The target is an Sm domain-containing protein from leotiomyceta.

Target sequence: MQAANRLHKALRASGPTFGGWQMLPGSNVSRLMARAGYDWVCVDTEHGNIDDGAMHEAVAALAACGTSPIVRVADNQGWMVKRALDAGAHGIVVPLLNTVADAERLVATAKFPPLGIRGFGSPFSTEKFNNITAKEYLAHANDSILTIVQIETRQALDNVDAIARVQGVDVLLVGPFDLGNSIGENILEKGVTDVLKAAIAKILKAARDAGKKAAIYSVSGEQARQYADMGFDMISVYGDHAAILEANTKALAIAKGGIMHSALNLAKETILLLTTDGRTLLGTLLAIDQTTNLVLANTVERIIRPADDEEASSSVSHGLYLVRGENVAICGEVDEELDGKIDWEKVRGSVIGGVKHV

Starting minibinder: SERDENRLKVISQLIVILEEIRKVVDDPEDKAMLQFTIDELKEAKRTKDFPRASNAIQILADYQEEKGIKLIFLPAINFN

The predicted pose of the binder on its target:
Amino acid sequence: MQAANRLHKALRASGPTFGGWQMLPGSNVSRLMARAGYDWVCVDTEHGNIDDGAMHEAVAALAACGTSPIVRVADNQGWMVKRALDAGAHGIVVPLLNTVADAERLVATAKFPPLGIRGFGSPFSTEKFNNITAKEYLAHANDSILTIVQIETRQALDNVDAIARVQGVDVLLVGPFDLGNSIGENILEKGVTDVLKAAIAKILKAARDAGKKAAIYSVSGEQARQYADMGFDMISVYGDHAAILEANTKALAIAKGGIMHSALNLAKETILLLTTDGRTLLGTLLAIDQTTNLVLANTVERIIRPADDEEASSSVSHGLYLVRGENVAICGEVDEELDGKIDWEKVRGSVIGGVKHV
Amino acid sequence: SERDENRLKVISQLIVILEEIRKVVDDPEDKAMLQFTIDELKEAKRTKDFPRASNAIQILADYQEEKGIKLIFLPAINFN
């Protein structure tokens, strides 16, 4: 049973596991999330557009792809927990948990005797663990299925050491946005403050001290990498809804002739720019506006002359330089080490047409 | 047209830049990807196939992102 639970297996190995967050119904969405390469995908019945029928479809599709289906239930209610587990979830994420008593109630409903009071009757749960028998499921479920509790309130944070020590709790999960709001450290206003970082570190330490695992929700690959470097074991990287919106918004902006989304990732980087009138500019991107005008610092124009030109290729310093968005043809980040290996003054352009055999 | 001549100029400059980068890159796979991009851009320039040029640039950008390297620049943009 444990070998079929990819997330459980990964948590016992060294290094972090990475997962995705599914907010949208449909087994096709689940299959796409699995194809992205995630170890696990959280099927979100709390804030996602996912009812019990859609939950069953998502869990089945993920398990069939070899990705661990994790279900977030809407509340710490025994009937919600039972339905998620009976669908075949490899783990459950439970919100709105503040006290040891809340954690003990969750364990009682999630676990079979002697650890809890969960009843057995689902024919669907065994299928999601490579078609194991009912006997194998009953023997191993308590040790193989992960119980994941969210720490997202000041009260839960104050109780975190005690919650982490509850037998049957396997993972503490941090939602930095909700935690930040609860402790007066709103991310949208303040970013990730030192106070919020300390709260996050406290939860990680509480999990470690109790011999448990720690999980966290991220909003980007960059943030997920940072949390992995901090020592989090189970990390949410990105969500289906956000990925669909971002990819389509980016593609549409490009189709309309805009560069805003690509250039926003280049802020404070050294970039190379090809203008529509044929200039080559190198500079540090300081700013971009809504009409894709670019402000560059330390701007150097590279004049690459044709091979038949008597003048050598050269460069011209412009310092602080505004490039109108309508004049940007291509821009992107420069590898300064590779760029430094090229003697640009010796580079020549070629303007040789086809050779005619007459 | 003036727009087409500007596009050809940009493609020509990009080819020169990529050829110089390819000379200083050591990884054989990176060299091969740069050569593919150069060849596609040369053909796009010869035939005035601007969608082909854009596709070649996008393939290189995807390769760089997948490999976590910066041979040249991320995709954009505007062939005004």

Every structure and binding outcome here comes from computer prediction, and none has been measured.

## Mutant 1: positions 14 and 71

With L to E at position 14 and L to M at position 71, the binder is level with the starting design by the score. Its L14 rests against target L274, while E14 lies against I330 instead. Binder L71 only grazes target L338, and M71 finds no lasting partner. Small gains and losses elsewhere may cancel out, and the starting design remains the incumbent.

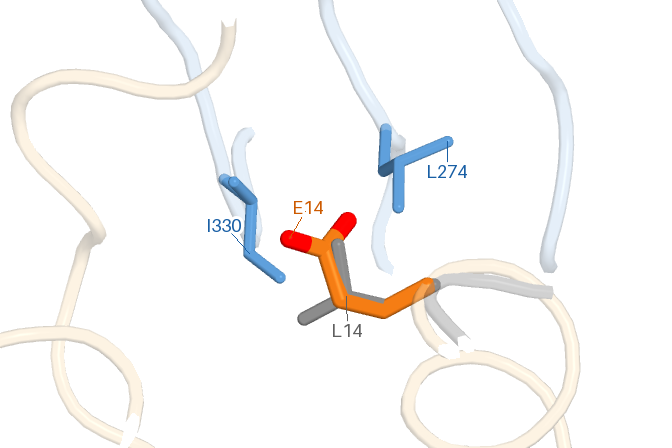
The L to E swap at position 14 near target L274 and I330, with the old side chain gray, the new one orange and target residues blue. Only one of the repeated predictions is pictured each time, with dashes for its possible hydrogen bonds; the discussion ignores those that don't recur across predictions.

## Mutant 2: positions 72 and 73

Swapping I to T at position 72 and F to Y at position 73 improves the modelled interface. Both sit in the binder's strand. T72, like the isoleucine before it, just brushes target E333. F73 sits against target L272, I330 and G332, whereas Y73 only skims C331, G332 and E333. These lighter contacts do not explain the gain, but the mutant becomes the incumbent.

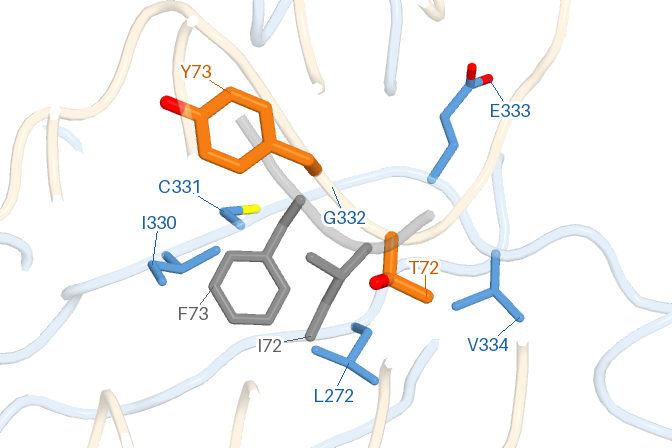
I to T at position 72 and F to Y at position 73, beside target L272 and I330 through V334.

## Mutant 3: positions 14 and 17

L to Y at position 14 and I to V at position 17 are together predicted to destabilize the complex. In the incumbent's first helix, L14 meets target L274 and I330, and I17 meets L272 and W344. The mutant cannot be placed reliably, so its contacts are unknown. Enlarging one side chain while shrinking the other may spoil the fit to this hydrophobic patch.

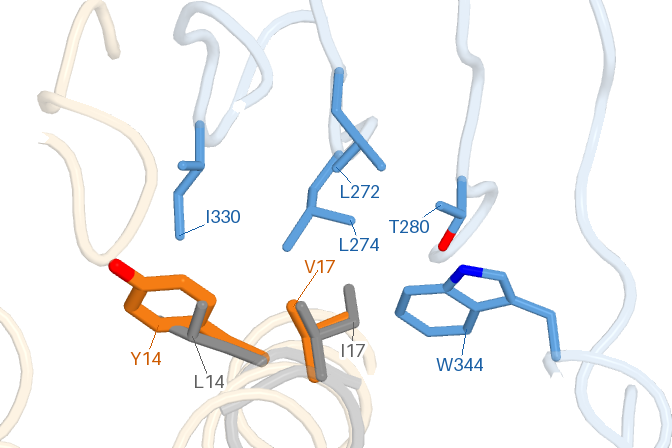
L to Y at position 14 and I to V at position 17, with target L272, L274, I330 and W344.

## Mutant 4: positions 66 and 73

E to S at position 66, with Y back to F at position 73, leaves the modelled interface about as good as before. Neither residue at 66, in the third helix, engages the target. F73 settles against target L272, L274 and I330, where Y73 made only glancing contacts at C331 through E333. Either ring seems acceptable, and the incumbent keeps its tyrosine.

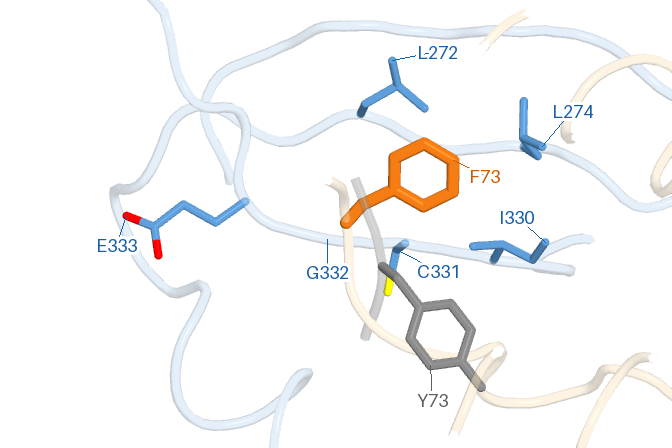
Y to F at position 73, among target L272, L274 and I330 through E333.

## Mutant 5: positions 66 and 77

A mutant carrying E to K at position 66 and I to F at position 77 is inferior by the score. Binder E66 has no regular partner on the target, but I77, in the tail after the strand, leans on target V328 and C331. The mutant's placement is too uncertain to read. The ring may be too bulky there, though the charge reversal could also matter.

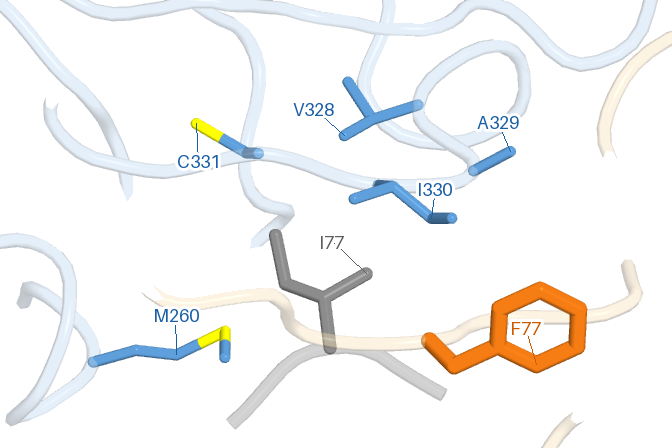
I to F at position 77, overlaid on the earlier pose near target M260 and V328 through C331.

## Mutant 6: positions 45 and 60

The modelled interface improves with K to I at position 45 and L to N at position 60. In the second helix, K45's faint contact with target S350 gives way to an equally faint one between I45 and I352. Position 60 stays out of contact.

The whole binder shifts, bringing its I15 against target I352 and letting its N78 hydrogen bond to the backbone of E326, while its Q13 loses a hydrogen bond to T280. The benefit may come from this reseating, and both swaps enter the incumbent.

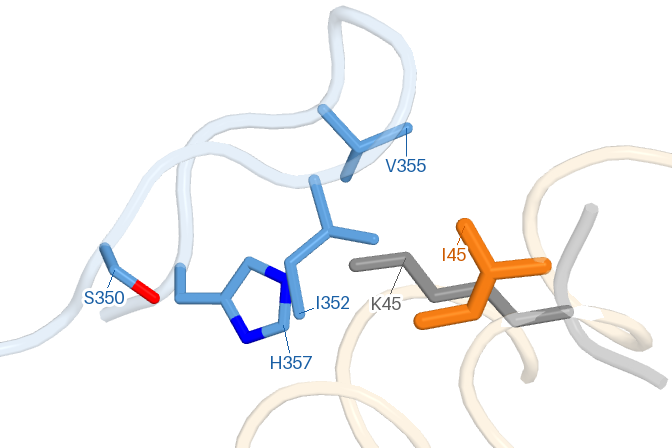
K to I at position 45, near target S350, I352, V355 and H357.

## Mutant 7: positions 64 and 74

Next come Q to F at position 64 and L to K at position 74, a pair predicted to stabilize the complex. Position 64 makes no lasting target contact either way, and K74 keeps the backbone hydrogen bond that L74 made with target C331.

The differences appear in the loop before the strand. Binder K70 moves its salt bridge from target E333 to E269 and adds a backbone hydrogen bond with D335, while binder L71 nestles against L338. That anchoring plausibly accounts for the gain, though neither swap can be singled out. This mutant takes over as incumbent.

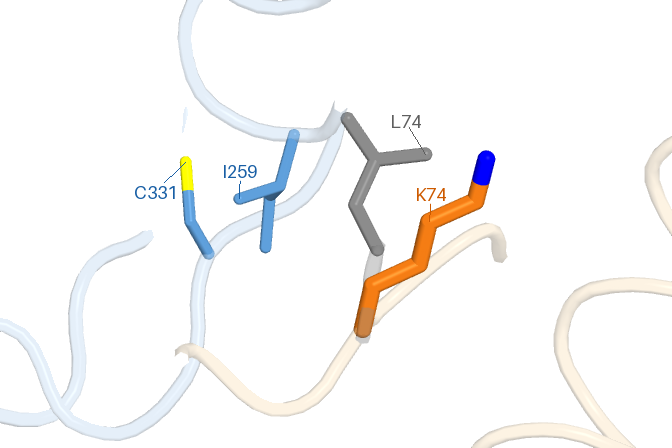
L to K at position 74, beside target I259 and C331.

## Mutant 8: positions 10 and 71

When V to A at position 10 joins L to M at position 71, the modelled interface deteriorates. Binder V10 fits against target L274, A329 and I330, which the shorter alanine hardly reaches. M71 loosens the contact with target L338, and binder V24 loses that residue too. Methionine was tolerated in mutant 1, but L71 then had little contact to lose. Thinner hydrophobic packing is the likely cost.

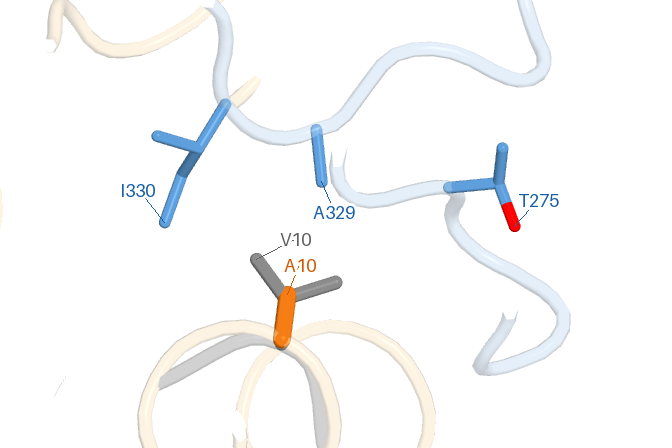
V to A at position 10, with target T275, A329 and I330.

## Mutant 9: positions 13 and 17

Q to D at position 13 plus I to V at position 17 is far inferior by the score. Binder Q13 lies against target G278 and hydrogen bonds to its backbone. Aspartate, shorter and lacking the amide's hydrogen bond donor, loses that bond and only grazes the area. V17 still reaches target L272 and W344, so suspicion falls mainly on position 13, although that swap is not tested alone.

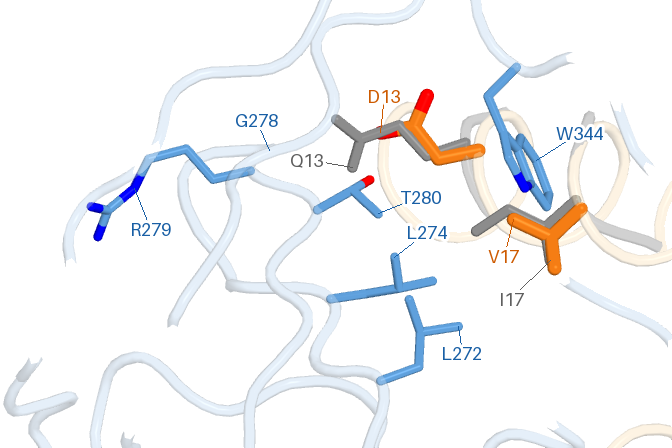
Q to D at position 13 and I to V at position 17, with target L272, G278, T280 and W344.

## Mutant 10: positions 16 and 21

Swapping V to E at position 16 and I to V at position 21 is predicted to destabilize the complex severely. Where V16 touched the target lightly, E16 presses against G349 and hydrogen bonds to the backbone of S350. V21 retains I21's faint contact with target I342 but not with L338. Elsewhere, binder S12, L14 and I15 lose target H357, I330 and I352, respectively. The new bond apparently cannot compensate for a less snug helix.

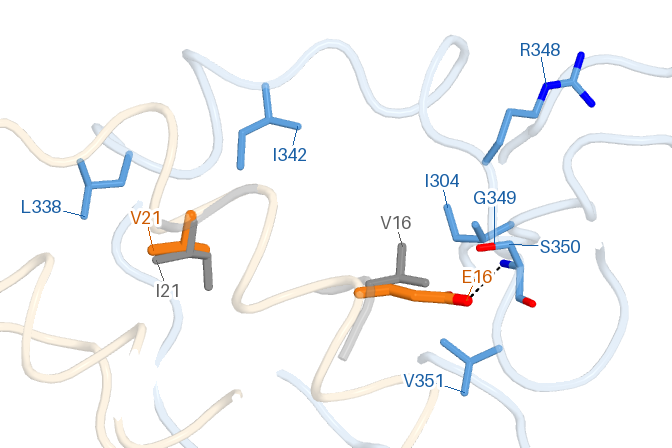
V to E at position 16 and I to V at position 21, near target L338, I342, G349 and S350.

## Mutant 11: positions 70 and 74

With K to F at position 70 and K to L at position 74, the modelled interface deteriorates sharply. F70 still touches target E333, but the salt bridge to E269 and the backbone bond to D335 are gone. L74 contacts target C331 without the backbone bond, and binder T72 loses a hydrogen bond to E333. Since leucine at 74 supported the C331 bond in earlier designs, the likelier problem is an uncharged ring among acidic residues.

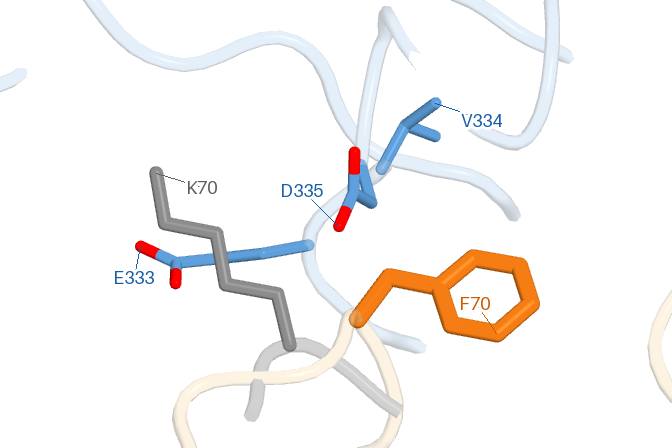
K to F at position 70, beside target E333, V334 and D335.

## Mutant 12: positions 14 and 70

The combination of L to Y at position 14 and K to S at position 70 is greatly inferior by the score. Y14 keeps leucine's partners, target L274 and I330. S70 hydrogen bonds to target E333 but gives up E269 and D335, and binder T72 and A76 lose contacts with E333 and A329. This again suggests that lysine's reach and charge matter, though the tyrosine may share the blame.

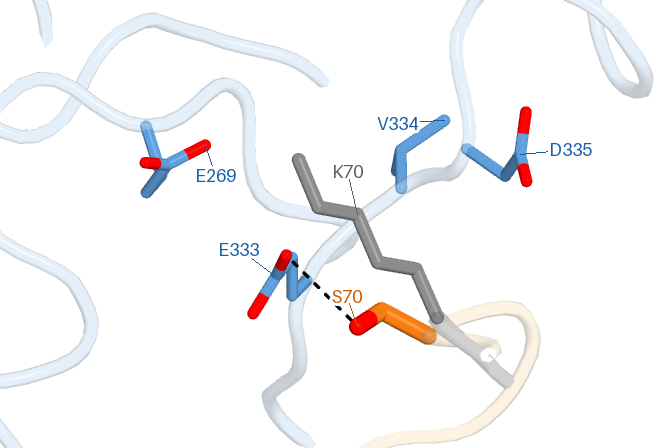
K to S at position 70, with target E269 and E333 through D335.

## Mutant 13: positions 20 and 73

A large destabilization is predicted for E to Y at position 20 together with Y to S at position 73. In the incumbent, E20 lies along target I342, W344 and V347, and Y73 now covers L272 and G332. No dependable binding pose emerges for the mutant. Serine probably leaves a gap where a ring sat, and tyrosine may crowd position 20.

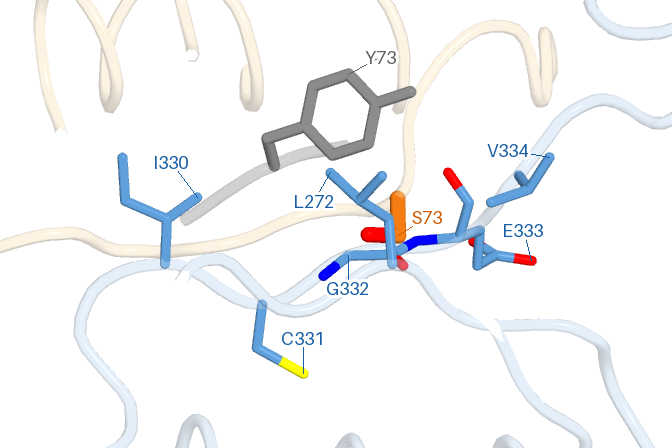
Y to S at position 73, overlaid on the earlier pose by target L272 and I330 through V334.

## Mutant 14: positions 75 and 77

P to V at position 75 and I to P at position 77 give a binder that is superior by the score. V75, like the proline it replaces, makes only light contact around target A329. I77 has by now drifted out of steady contact, whereas P77 rests on target I259.

Binder T72 gains a backbone hydrogen bond with target E333 and Y73 reaches I330, although some first-helix contacts are lost. Valine suits strands and proline stiffens loops, so moving the proline may help the binder's strand pair with the target's. Both swaps join the incumbent.

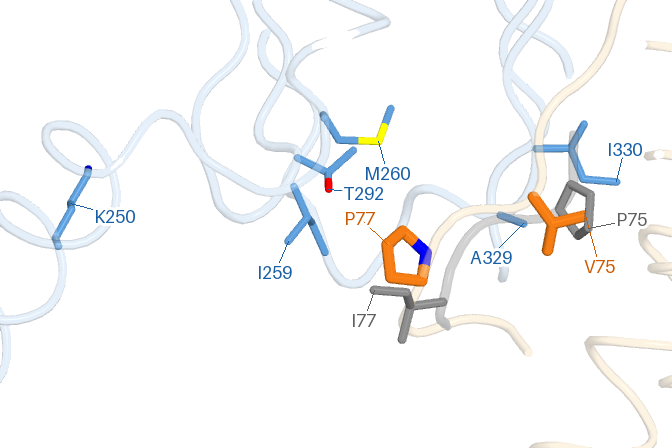
P to V at position 75 and I to P at position 77, near target I259, M260, A329 and I330.

## Mutant 15: positions 70 and 74

Applied to this incumbent, K to F at position 70 and K to L at position 74 are predicted to destabilize the complex. F70 again keeps only target E333, forfeiting the bonds to E269 and D335. L74 loses the backbone bond with target C331 and merely brushes I259, A329 and I330. New helix contacts toward the target's C-terminus apparently do not offset these losses, and the incumbent stands.

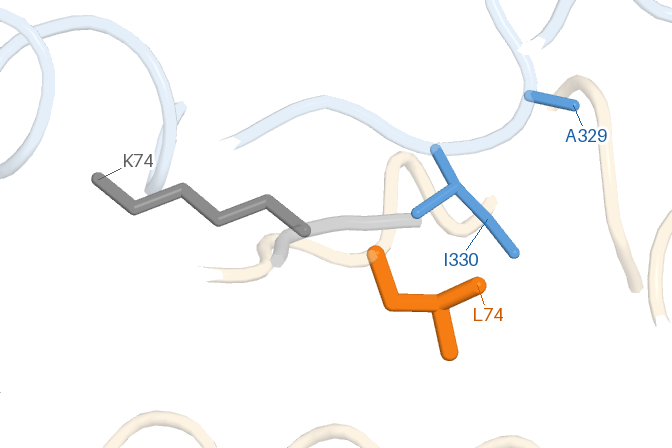
K to L at position 74, beside target A329 and I330.

## What this target wants

The best design is mutant 14, which is far superior to the start by the score and has a confidently modelled interface. It carries I45, N60, F64, T72, Y73, K74, V75 and P77.

Final sequence: SERDENRLKVISQLIVILEEIRKVVDDPEDKAMLQFTIDELKEAIRTKDFPRASNAIQINADYFEEKGIKLTYKVAPNFN

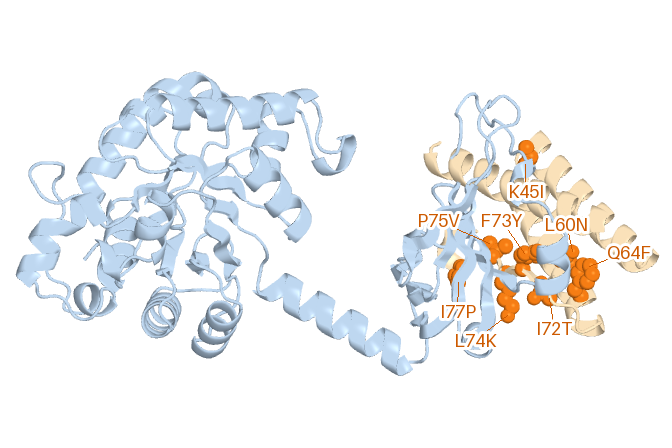
The final complex, with the target pale blue, the binder pale orange and side chains that differ from the start as orange spheres.

Along the binder's first helix, the predictions favor medium-sized aliphatic side chains, V10, L14 and I17, against target L272, L274, I330 and W344, although position 14 also tolerated glutamate. They favor keeping Q13 for its bond to the backbone of target G278, V16 beside G349 and E20 along I342 and V347. Binder V24, V25 and L71 cover target L338.

Around the strand, they favor a long, positive K70 reaching target E269 and an aromatic ring, Y or F, at position 73. Binder T72, K74 and A76 pair through their backbones with target E333, C331 and A329, and the proline seems better placed at 77 than at 75.

Because the swaps came in pairs, the cautions are inferences. The predictions argue against shrinking positions 10 or 73, placing acids at 13 or 16, adding bulky rings at 14, 20 or 77, and removing the positive charge at 70.